The target was arsenate reductase from Flavobacteriaceae: MRKVYYLSSCDTCKRILNDLQLPTDFELQDIKKIPISETDLDFLKSKVGNYEVLCNKRSQLYKSRNLKAQNLTENEYKQLILEHYTFLARPVIVVDEQVFVGNATKTIQVVKQYLGNV

The starting binder was a nanobody, numbered sequentially along its chain: DVQLVESGGGLVHPGGSLRLSCAASGRTFSIDAMGWFRQAPGKDREFVAAIYLSLDLTYYADSVQGRFTISRDNDKNSVYLQMNSLKPEDTAVYYCAAAEPSVRVNRAEDWDYWGRGTQVTVSS

Modelled complex:
């Protein structure tokens, strides 16, 4: 599976995807138009280990609900991500069995190296 | 539904240029990508170019890279294919295509809507 979950209103996502110029066999999904499904989210969790890593803790909803002060369970992280697209960390880049989460420069550089070796 | 209308096809000599246009109408708010495929007689439909509308991210088949340019008009849900340095092997029916979110641009089966096609002939 070669796929990207991105947010079209996120300038950082636009910049990253334009920089990466991923191969044409990648499926690009705008999570604002098509939110991540439970099936897809469970696949991502199986590869990264937990739902918390997939959660965008910098979203306005996360802050306005005071979620940082709460001791959220894994299921609660899962339900937040399914509730609203802004709770998914972005971009999420899937290259076969490897999943890369977020916009950190180091993460994107690893994606570039990985695509060069596969 | 979405309707796609191509225009701008025709006959040109090798080395010439053409500009194809594709106008989308109907429920266009659901469209995430637009692009061009072509089909020569006796061959399969092949990917030419695509643009992801929200990203302004463009892709080209290797055979047209550097000669063709896809662009769009933000206000009208129209895409254009500027074809320069045309060669006889570019002769084909060119189809405009549009896709709802989650598309692999090189996979014709991932595209939801298709135009009727416009003939491009490159011949001396």
């Amino acid at each position: 599976m070669r796929k990207v979950y991105y947010l079209s209103s996120c300038d950082t996502c636009k910049r990253i995807l334009n920089d990466l110029q991923l191969p044409t066999d990648f499926e690009l999904q705008d999570i604002k138009k098509i939110p991540i499904s439970e099936t897809d989210l469970d696949f991502l969790k199986s590869k990264v280990g937990n739902y918390e890593v997939l959660c965008n803790k910098r979203s306005q909803l996360y802050k306005s609900r005071n979620l940082k002060a709460q001791n959220l369970t894994e299921n609660e992280y899962k339900q937040l991500i399914l509730e609203h697209y802004t709770f998914l960390a972005r971009p999420v880049i899937v290259v076969d069995e490897q999943v890369f989460v977020g916009n950190a420069t180091k993460t994107i550089q690893v994606v570039k190296q990985y695509l060069g070796n596969v | 539904d979405v309707q796609l209308v191509e225009s701008g096809g025709g006959l040109v000599h090798p080395g010439g240029s053409l500009r194809l246009s594709c106008a989308a109408s109907g429920r266009t708010f659901s469209i995430d990508a637009m692009g061009w495929f072509r089909q020569a007689p006796g061959k399969d439909r092949e990917f030419v170019a695509a643009i992801y509308l929200s990203l302004d991210l463009t892709y080209y088949a290797d055979s047209v890279q550097g000669r063709f340019t896809i662009s769009r008009d933000n206000d009208k849900n129209s895409v254009y294919l500027q074809m320069n340095s045309l060669k006889p092997e570019d002769t084909a029916v060119y189809y405009c295509a549009a896709a709802e979110p989650s598309v692999r641009v090189n996979r014709a089966e991932d595209w939801d809507y298709w135009g009727r096609g416009t003939q491009v002939t490159v011949s001396s």

All structures and binding outcomes reported here were computed, not measured.

The first round tested Val105Asp in CDR3, and predicted binding was far worse than for the starting design, the current lead. Val105 had packed against target Thr24 and formed a backbone hydrogen bond with it. The mutant could not be placed reliably, but a carboxylate may be ill suited to this loop, which also carries target Asp25.

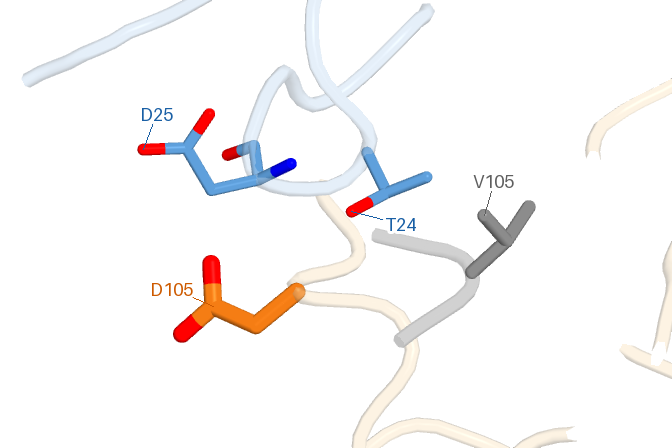
Val105Asp overlaid on the earlier pose near target Thr24 and Asp25, with the old side chain gray, the new one orange and target residues blue. Dashes in these pictures mark polar contacts in a single prediction; the text counts only contacts that most of the models share.

When Val105Tyr was put into the binder, predicted affinity fell sharply, again without a dependable pose. Since an acid and a large aromatic both fared poorly, the contact with target Thr24 appeared to favor a compact, nonpolar side chain.

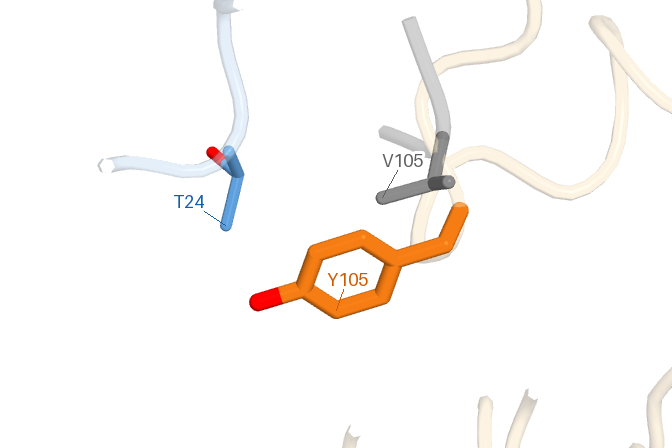
Val105Tyr beside target Thr24.

Ser102Tyr, also in CDR3, was modelled as a large loss in affinity. Ser102 had hydrogen-bonded to Glu27 and packed against Glu27 and Gln29 on a target strand. No trustworthy pose emerged, although a phenol ring plausibly needs more room than the serine occupied.

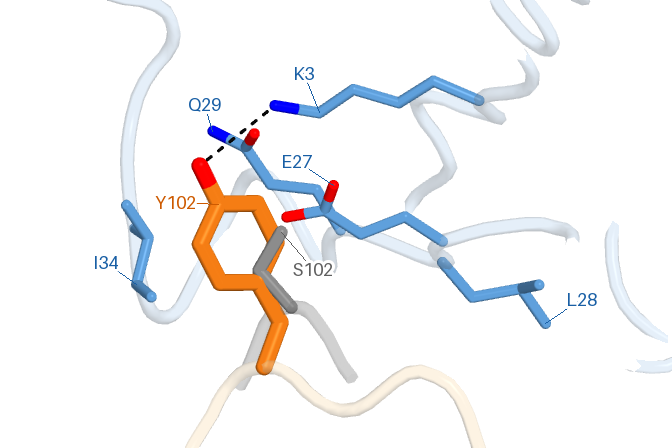
Ser102Tyr with target Glu27, Leu28 and Gln29.

With the current lead as the baseline, Leu57Asp plus Ser102Asn greatly lowered predicted affinity. The pair replaced a CDR2 leucine that packed against Asn18 of a target helix and enlarged the serine that bonded to target Glu27. The binding mode was uncertain, and neither mutation could be blamed alone.

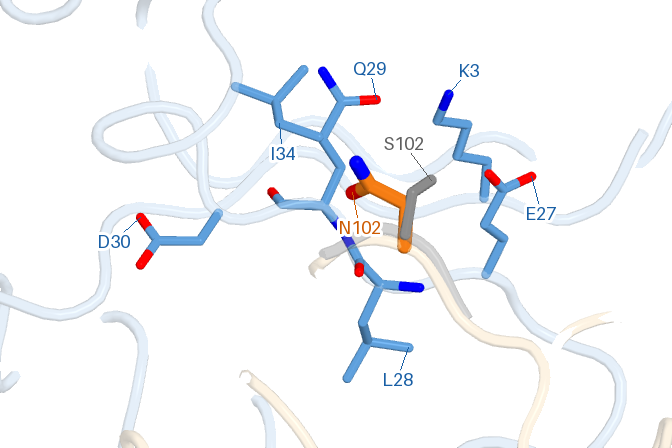
Ser102Asn overlaid on the earlier pose near target Glu27, Leu28 and Gln29.

Against the current lead, Tyr52Ser with Pro101Asn was predicted to lose on binding. In CDR2, Tyr52 had packed against target Leu28, whereas serine only grazed target Tyr6. In CDR3, Asn101 kept proline's contact with target Ile34 but not with Lys33. Binder Tyr59 shifted from target Leu22 to Leu28, and binder Ser30 and Ser54 gained hydrogen bonds to target Lys33 and Tyr6, respectively. These gains apparently did not repay the losses.

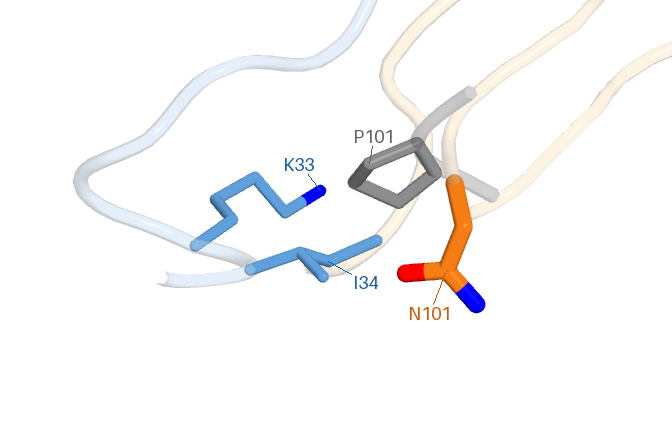
Pro101Asn with target Lys33 and Ile34.

Tyr52Phe, compared with the current lead, gave better predicted binding and was carried forward. The ring still packed against target Leu28, and removing its hydroxyl probably suited that nonpolar neighbor. Elsewhere, binder Ser102 gained a hydrogen bond to the Leu28 backbone, while binder Tyr59 lost its packing against target Leu22 and binder Val105 its backbone bond to target Thr24.

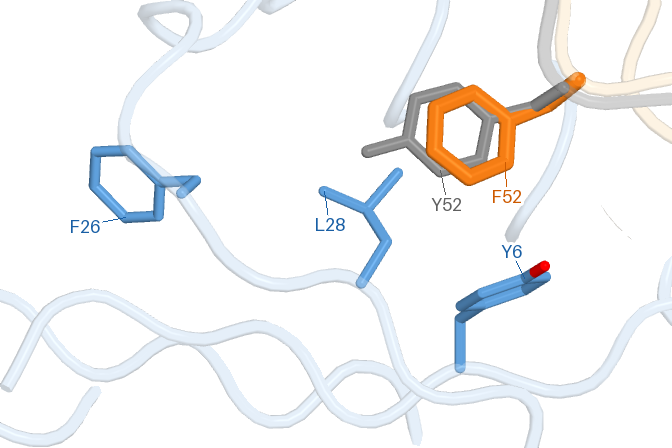
Tyr52Phe with target Tyr6, Phe26 and Leu28.

Introducing Asp32Tyr into CDR1 caused a steep fall in predicted affinity. Asp32 had formed a salt bridge with target Lys33 while lying close to the like-charged target Asp30. The mutant had no reliable pose, so the cause could have been the lost charge, the added bulk or both.

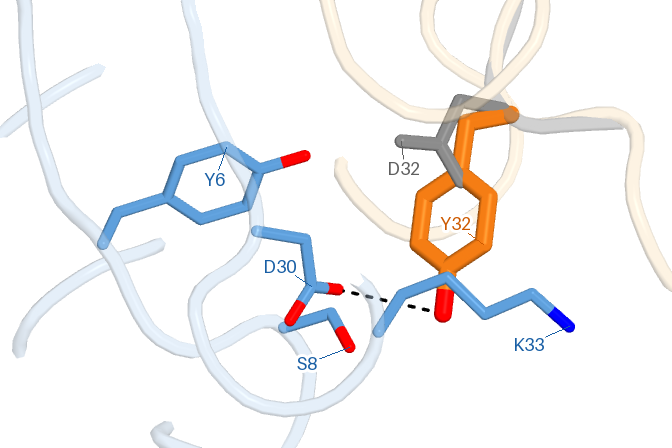
Asp32Tyr with target Tyr6, Asp30 and Lys33.

For Asp56Gly in CDR2, the prediction was a large loss in affinity. Asp56 had formed a salt bridge with Lys14 on the target helix, whereas glycine made only marginal contact with target Asn18. The missing charge pair was the likely cause, perhaps compounded by a more flexible loop.

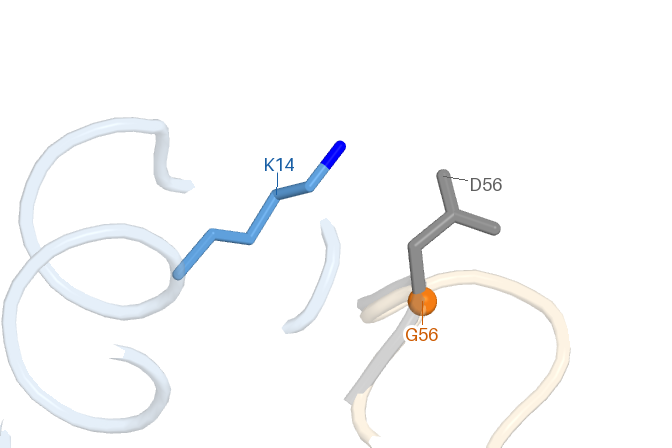
Asp56Gly beside target Lys14.

Relative to the current lead, Ser102Asp plus Val103Ile lowered predicted affinity. Ile103 preserved valine's backbone hydrogen bond with target Leu28. Asp102 gained a salt bridge with target Lys3, but lost serine's hydrogen bonds to target Glu27 and Leu28 and placed a negative charge beside Glu27. That exchange could explain the decline, although the mutations were not tested separately.

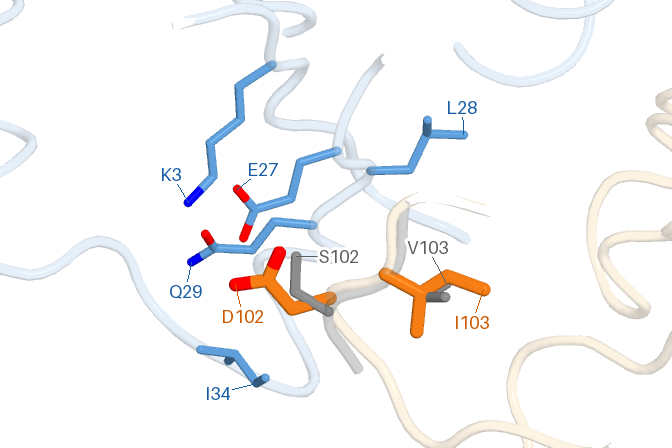
Ser102Asp and Val103Ile with target Lys3, Glu27, Leu28 and Gln29.

Val103Ser with Val105Asn was predicted to lose heavily to the current lead. Val103 had paired its backbone with target Leu28, and Val105 had packed against target Thr24. The variant could not be positioned with confidence. Making both residues polar may have removed packing and the preference for an extended backbone that valine provides.

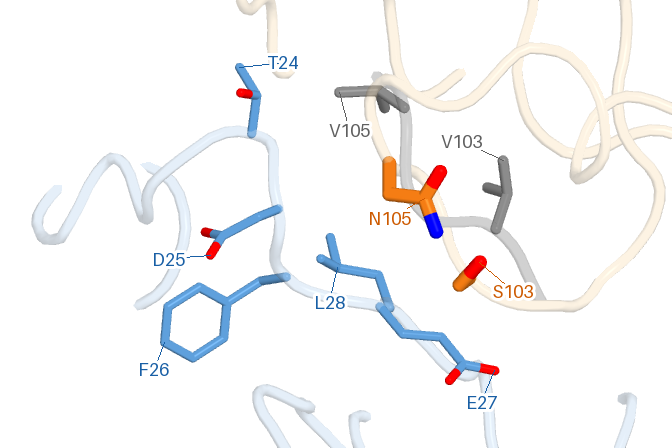
Val103Ser and Val105Asn overlaid on the earlier pose along target Thr24 to Leu28.

Val103Lys alone, versus the current lead, was far worse in predicted binding. The backbone bond to target Leu28 disappeared, and lysine merely brushed target Phe26, Glu27 and Leu28, forming no salt bridge. Binder Ser102 and Arg104 also lost contacts, while binder Asn106 gained some with target Thr24 and Asp25. The long, charged side chain seemed to disturb the alignment of CDR3 with the target strand.

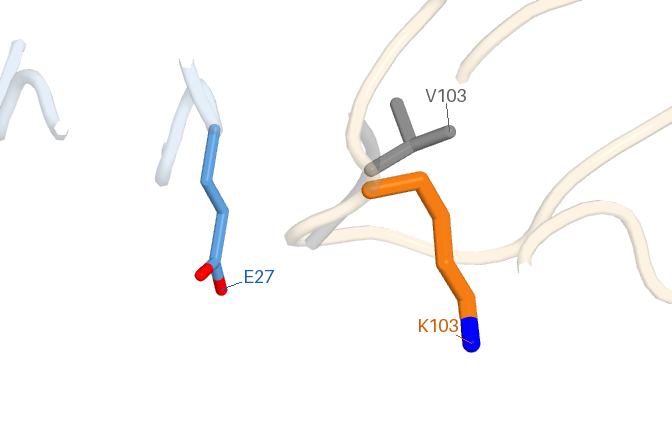
Val103Lys beside target Glu27.

When Asp32Ala and Glu109Ser were put in together, predicted affinity rose, and this variant became the current lead. Ala32 only skimmed target Tyr6, giving up the salt bridge with target Lys33 but also the repulsion from target Asp30. Position 109 in CDR3 made no steady contact before or after. Binder Pro101 gained a backbone hydrogen bond with Asp30, while binder Ser102 lost its packing against target Glu27 and its bond to target Leu28. Neither mutation could be credited alone, but the salt bridge was evidently dispensable here, suggesting that bulk had been the problem with Tyr32.

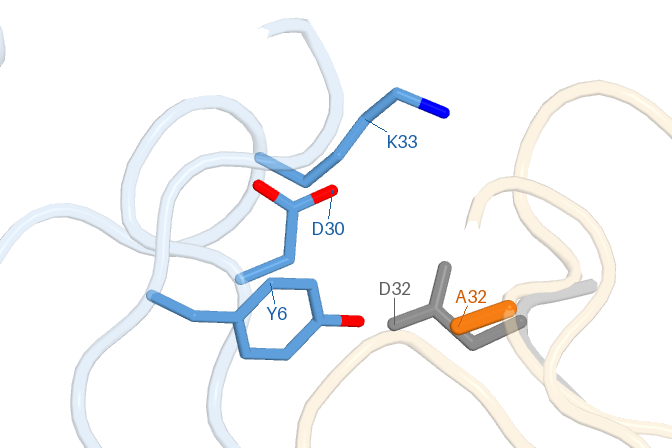
Asp32Ala with target Tyr6, Asp30 and Lys33.

Ser54Glu in CDR2 probably made no real difference to modelled affinity and was not retained. Serine had lightly touched target Tyr6, Ser8 and Lys14. Glutamate hydrogen-bonded to and packed against Ser8, but its charge approached target Asp30, and the two effects may have cancelled.

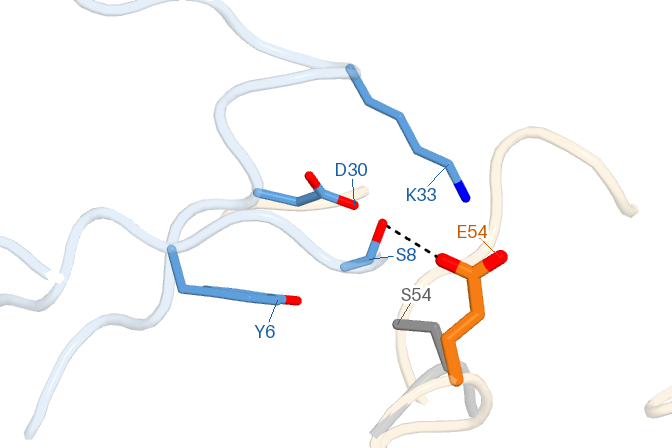
Ser54Glu with target Tyr6, Ser8 and Asp30.

Taking the current lead as the baseline, Pro101Ile sharply lowered predicted affinity. Isoleucine still packed against target Ile34, but lost the contact with target Lys33 and the backbone bond with target Asp30. Added packing by binder Ala32, Ser54 and Ser102 did not compensate. The branched side chain may have kept the backbone from reaching Asp30.

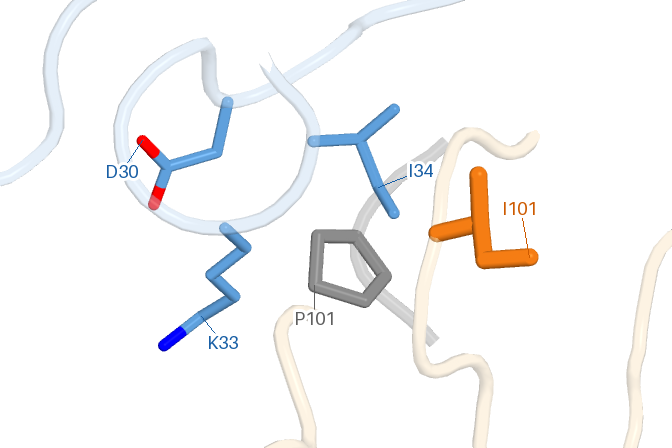
Pro101Ile with target Asp30, Lys33 and Ile34.

Against the current lead, Pro101Gly was predicted to win on binding, and it was adopted. Glycine gave up the packing against target Lys33 and Ile34 but kept the backbone bond with target Asp30. Binder Arg104 gained a hydrogen bond to the backbone of target Asp25, and binder Ser54 packed against target Ser8. Backbone pairing thus seemed to matter more here than side-chain packing, and glycine's freedom may have helped CDR3 settle.

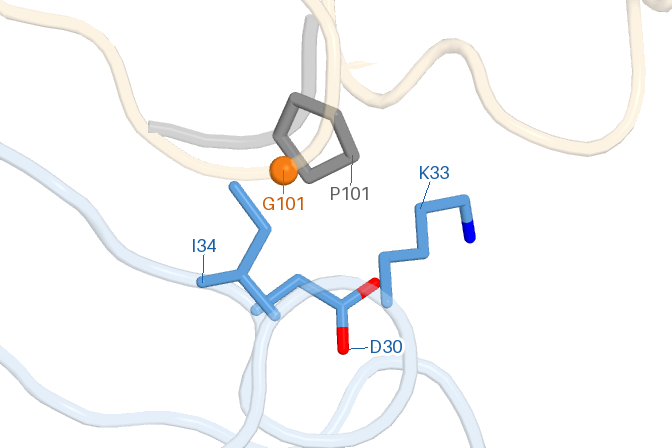
Pro101Gly with target Asp30, Lys33 and Ile34.

Leu57Ile with Arg104Phe gave far worse predicted binding than the current lead and no credible pose. Leu57 had rested against target Asn18, while Arg104 had bonded to the backbone of target Asp25 and packed along Asp25, Phe26 and Glu27. Phenylalanine offers that acidic stretch neither positive charge nor a side-chain hydrogen bond, though the altered branching at position 57 may also have contributed.

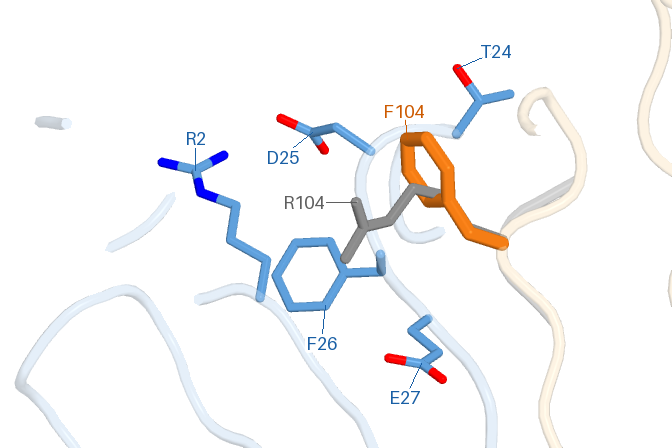
Arg104Phe with target Asp25, Phe26 and Glu27.

With Gly101Arg in the binder, predicted affinity fell. Arginine packed against target Ile34, but the backbone bond with target Asp30 was lost, as it had been with isoleucine. New contacts from binder Phe29 and Ala32 to target Lys33, and from binder Ser102 to target Glu27, apparently did not make up for it.

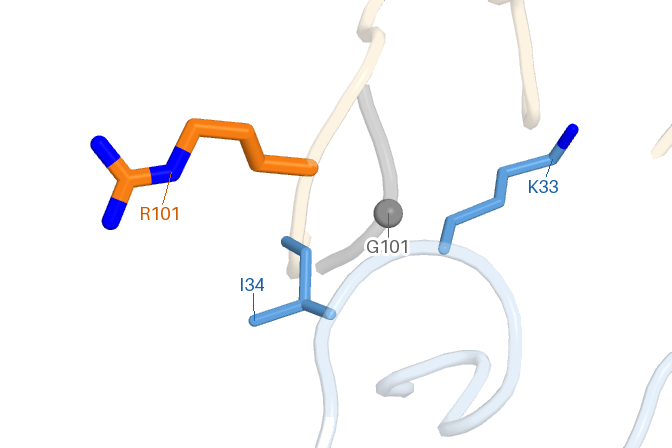
Gly101Arg with target Lys33 and Ile34.

The computed result for Gly101Glu with Val103Asp was a large loss in affinity. The original residues had formed backbone bonds with target Asp30 and Leu28, respectively. The mutant's pose was unresolved and the two effects inseparable, but two new carboxylates would plausibly be repelled by a strand bearing target Glu27 and Asp30.

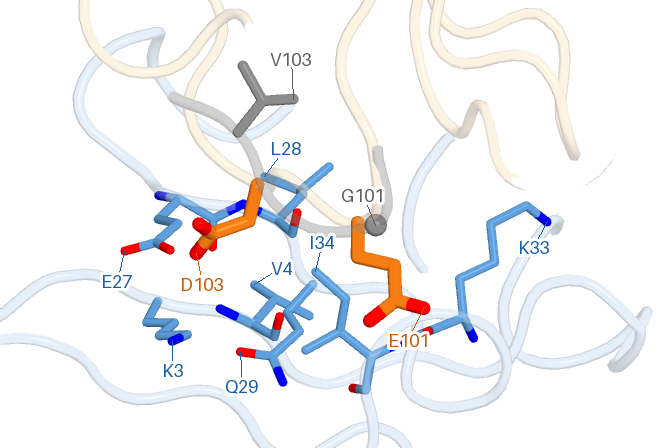
Gly101Glu and Val103Asp overlaid on the earlier pose near target Glu27, Leu28, Gln29 and Ile34.

The best design carried Asp32Ala, Tyr52Phe, Pro101Gly and Glu109Ser. It had a confidently modelled interface and was predicted to bind far better than the starting nanobody.

Its sequence was: DVQLVESGGGLVHPGGSLRLSCAASGRTFSIAAMGWFRQAPGKDREFVAAIFLSLDLTYYADSVQGRFTISRDNDKNSVYLQMNSLKPEDTAVYYCAAAEGSVRVNRASDWDYWGRGTQVTVSS

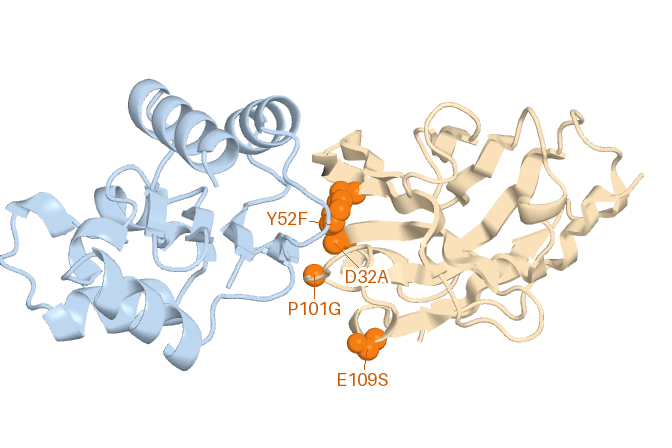
The final complex, with the target pale blue, the binder pale orange and side chains that differ from the start shown as orange spheres.

Overall, the predictions favored a CDR3 lying along target Thr24 to Asp30, with backbone bonds from binder Gly101 to target Asp30 and from binder Val103 to target Leu28. The preferred side chains were minimal at 101, small and hydrogen-bonding at 102, and compact and nonpolar at 103 and 105. Binder Arg104 lay along target Asp25 to Glu27 and binder Asn106 bonded to target Thr24, although neither was varied alone.

In CDR2, the predictions favored a nonpolar ring at 52 against target Leu28 and an acid at 56 opposite target Lys14. Binder Leu55 and Leu57 covered the target helix and binder Tyr59 bonded to the backbone of target Leu22, but their individual contributions were not established. Position 54 tolerated serine or glutamate, and a small neutral residue at 32 accompanied a gain. The changes to avoid were bulk at 32, 101, 102 or 105, charge at 103 or 105, removal of the acid at 56, and new CDR3 carboxylates facing target Asp25, Glu27 or Asp30.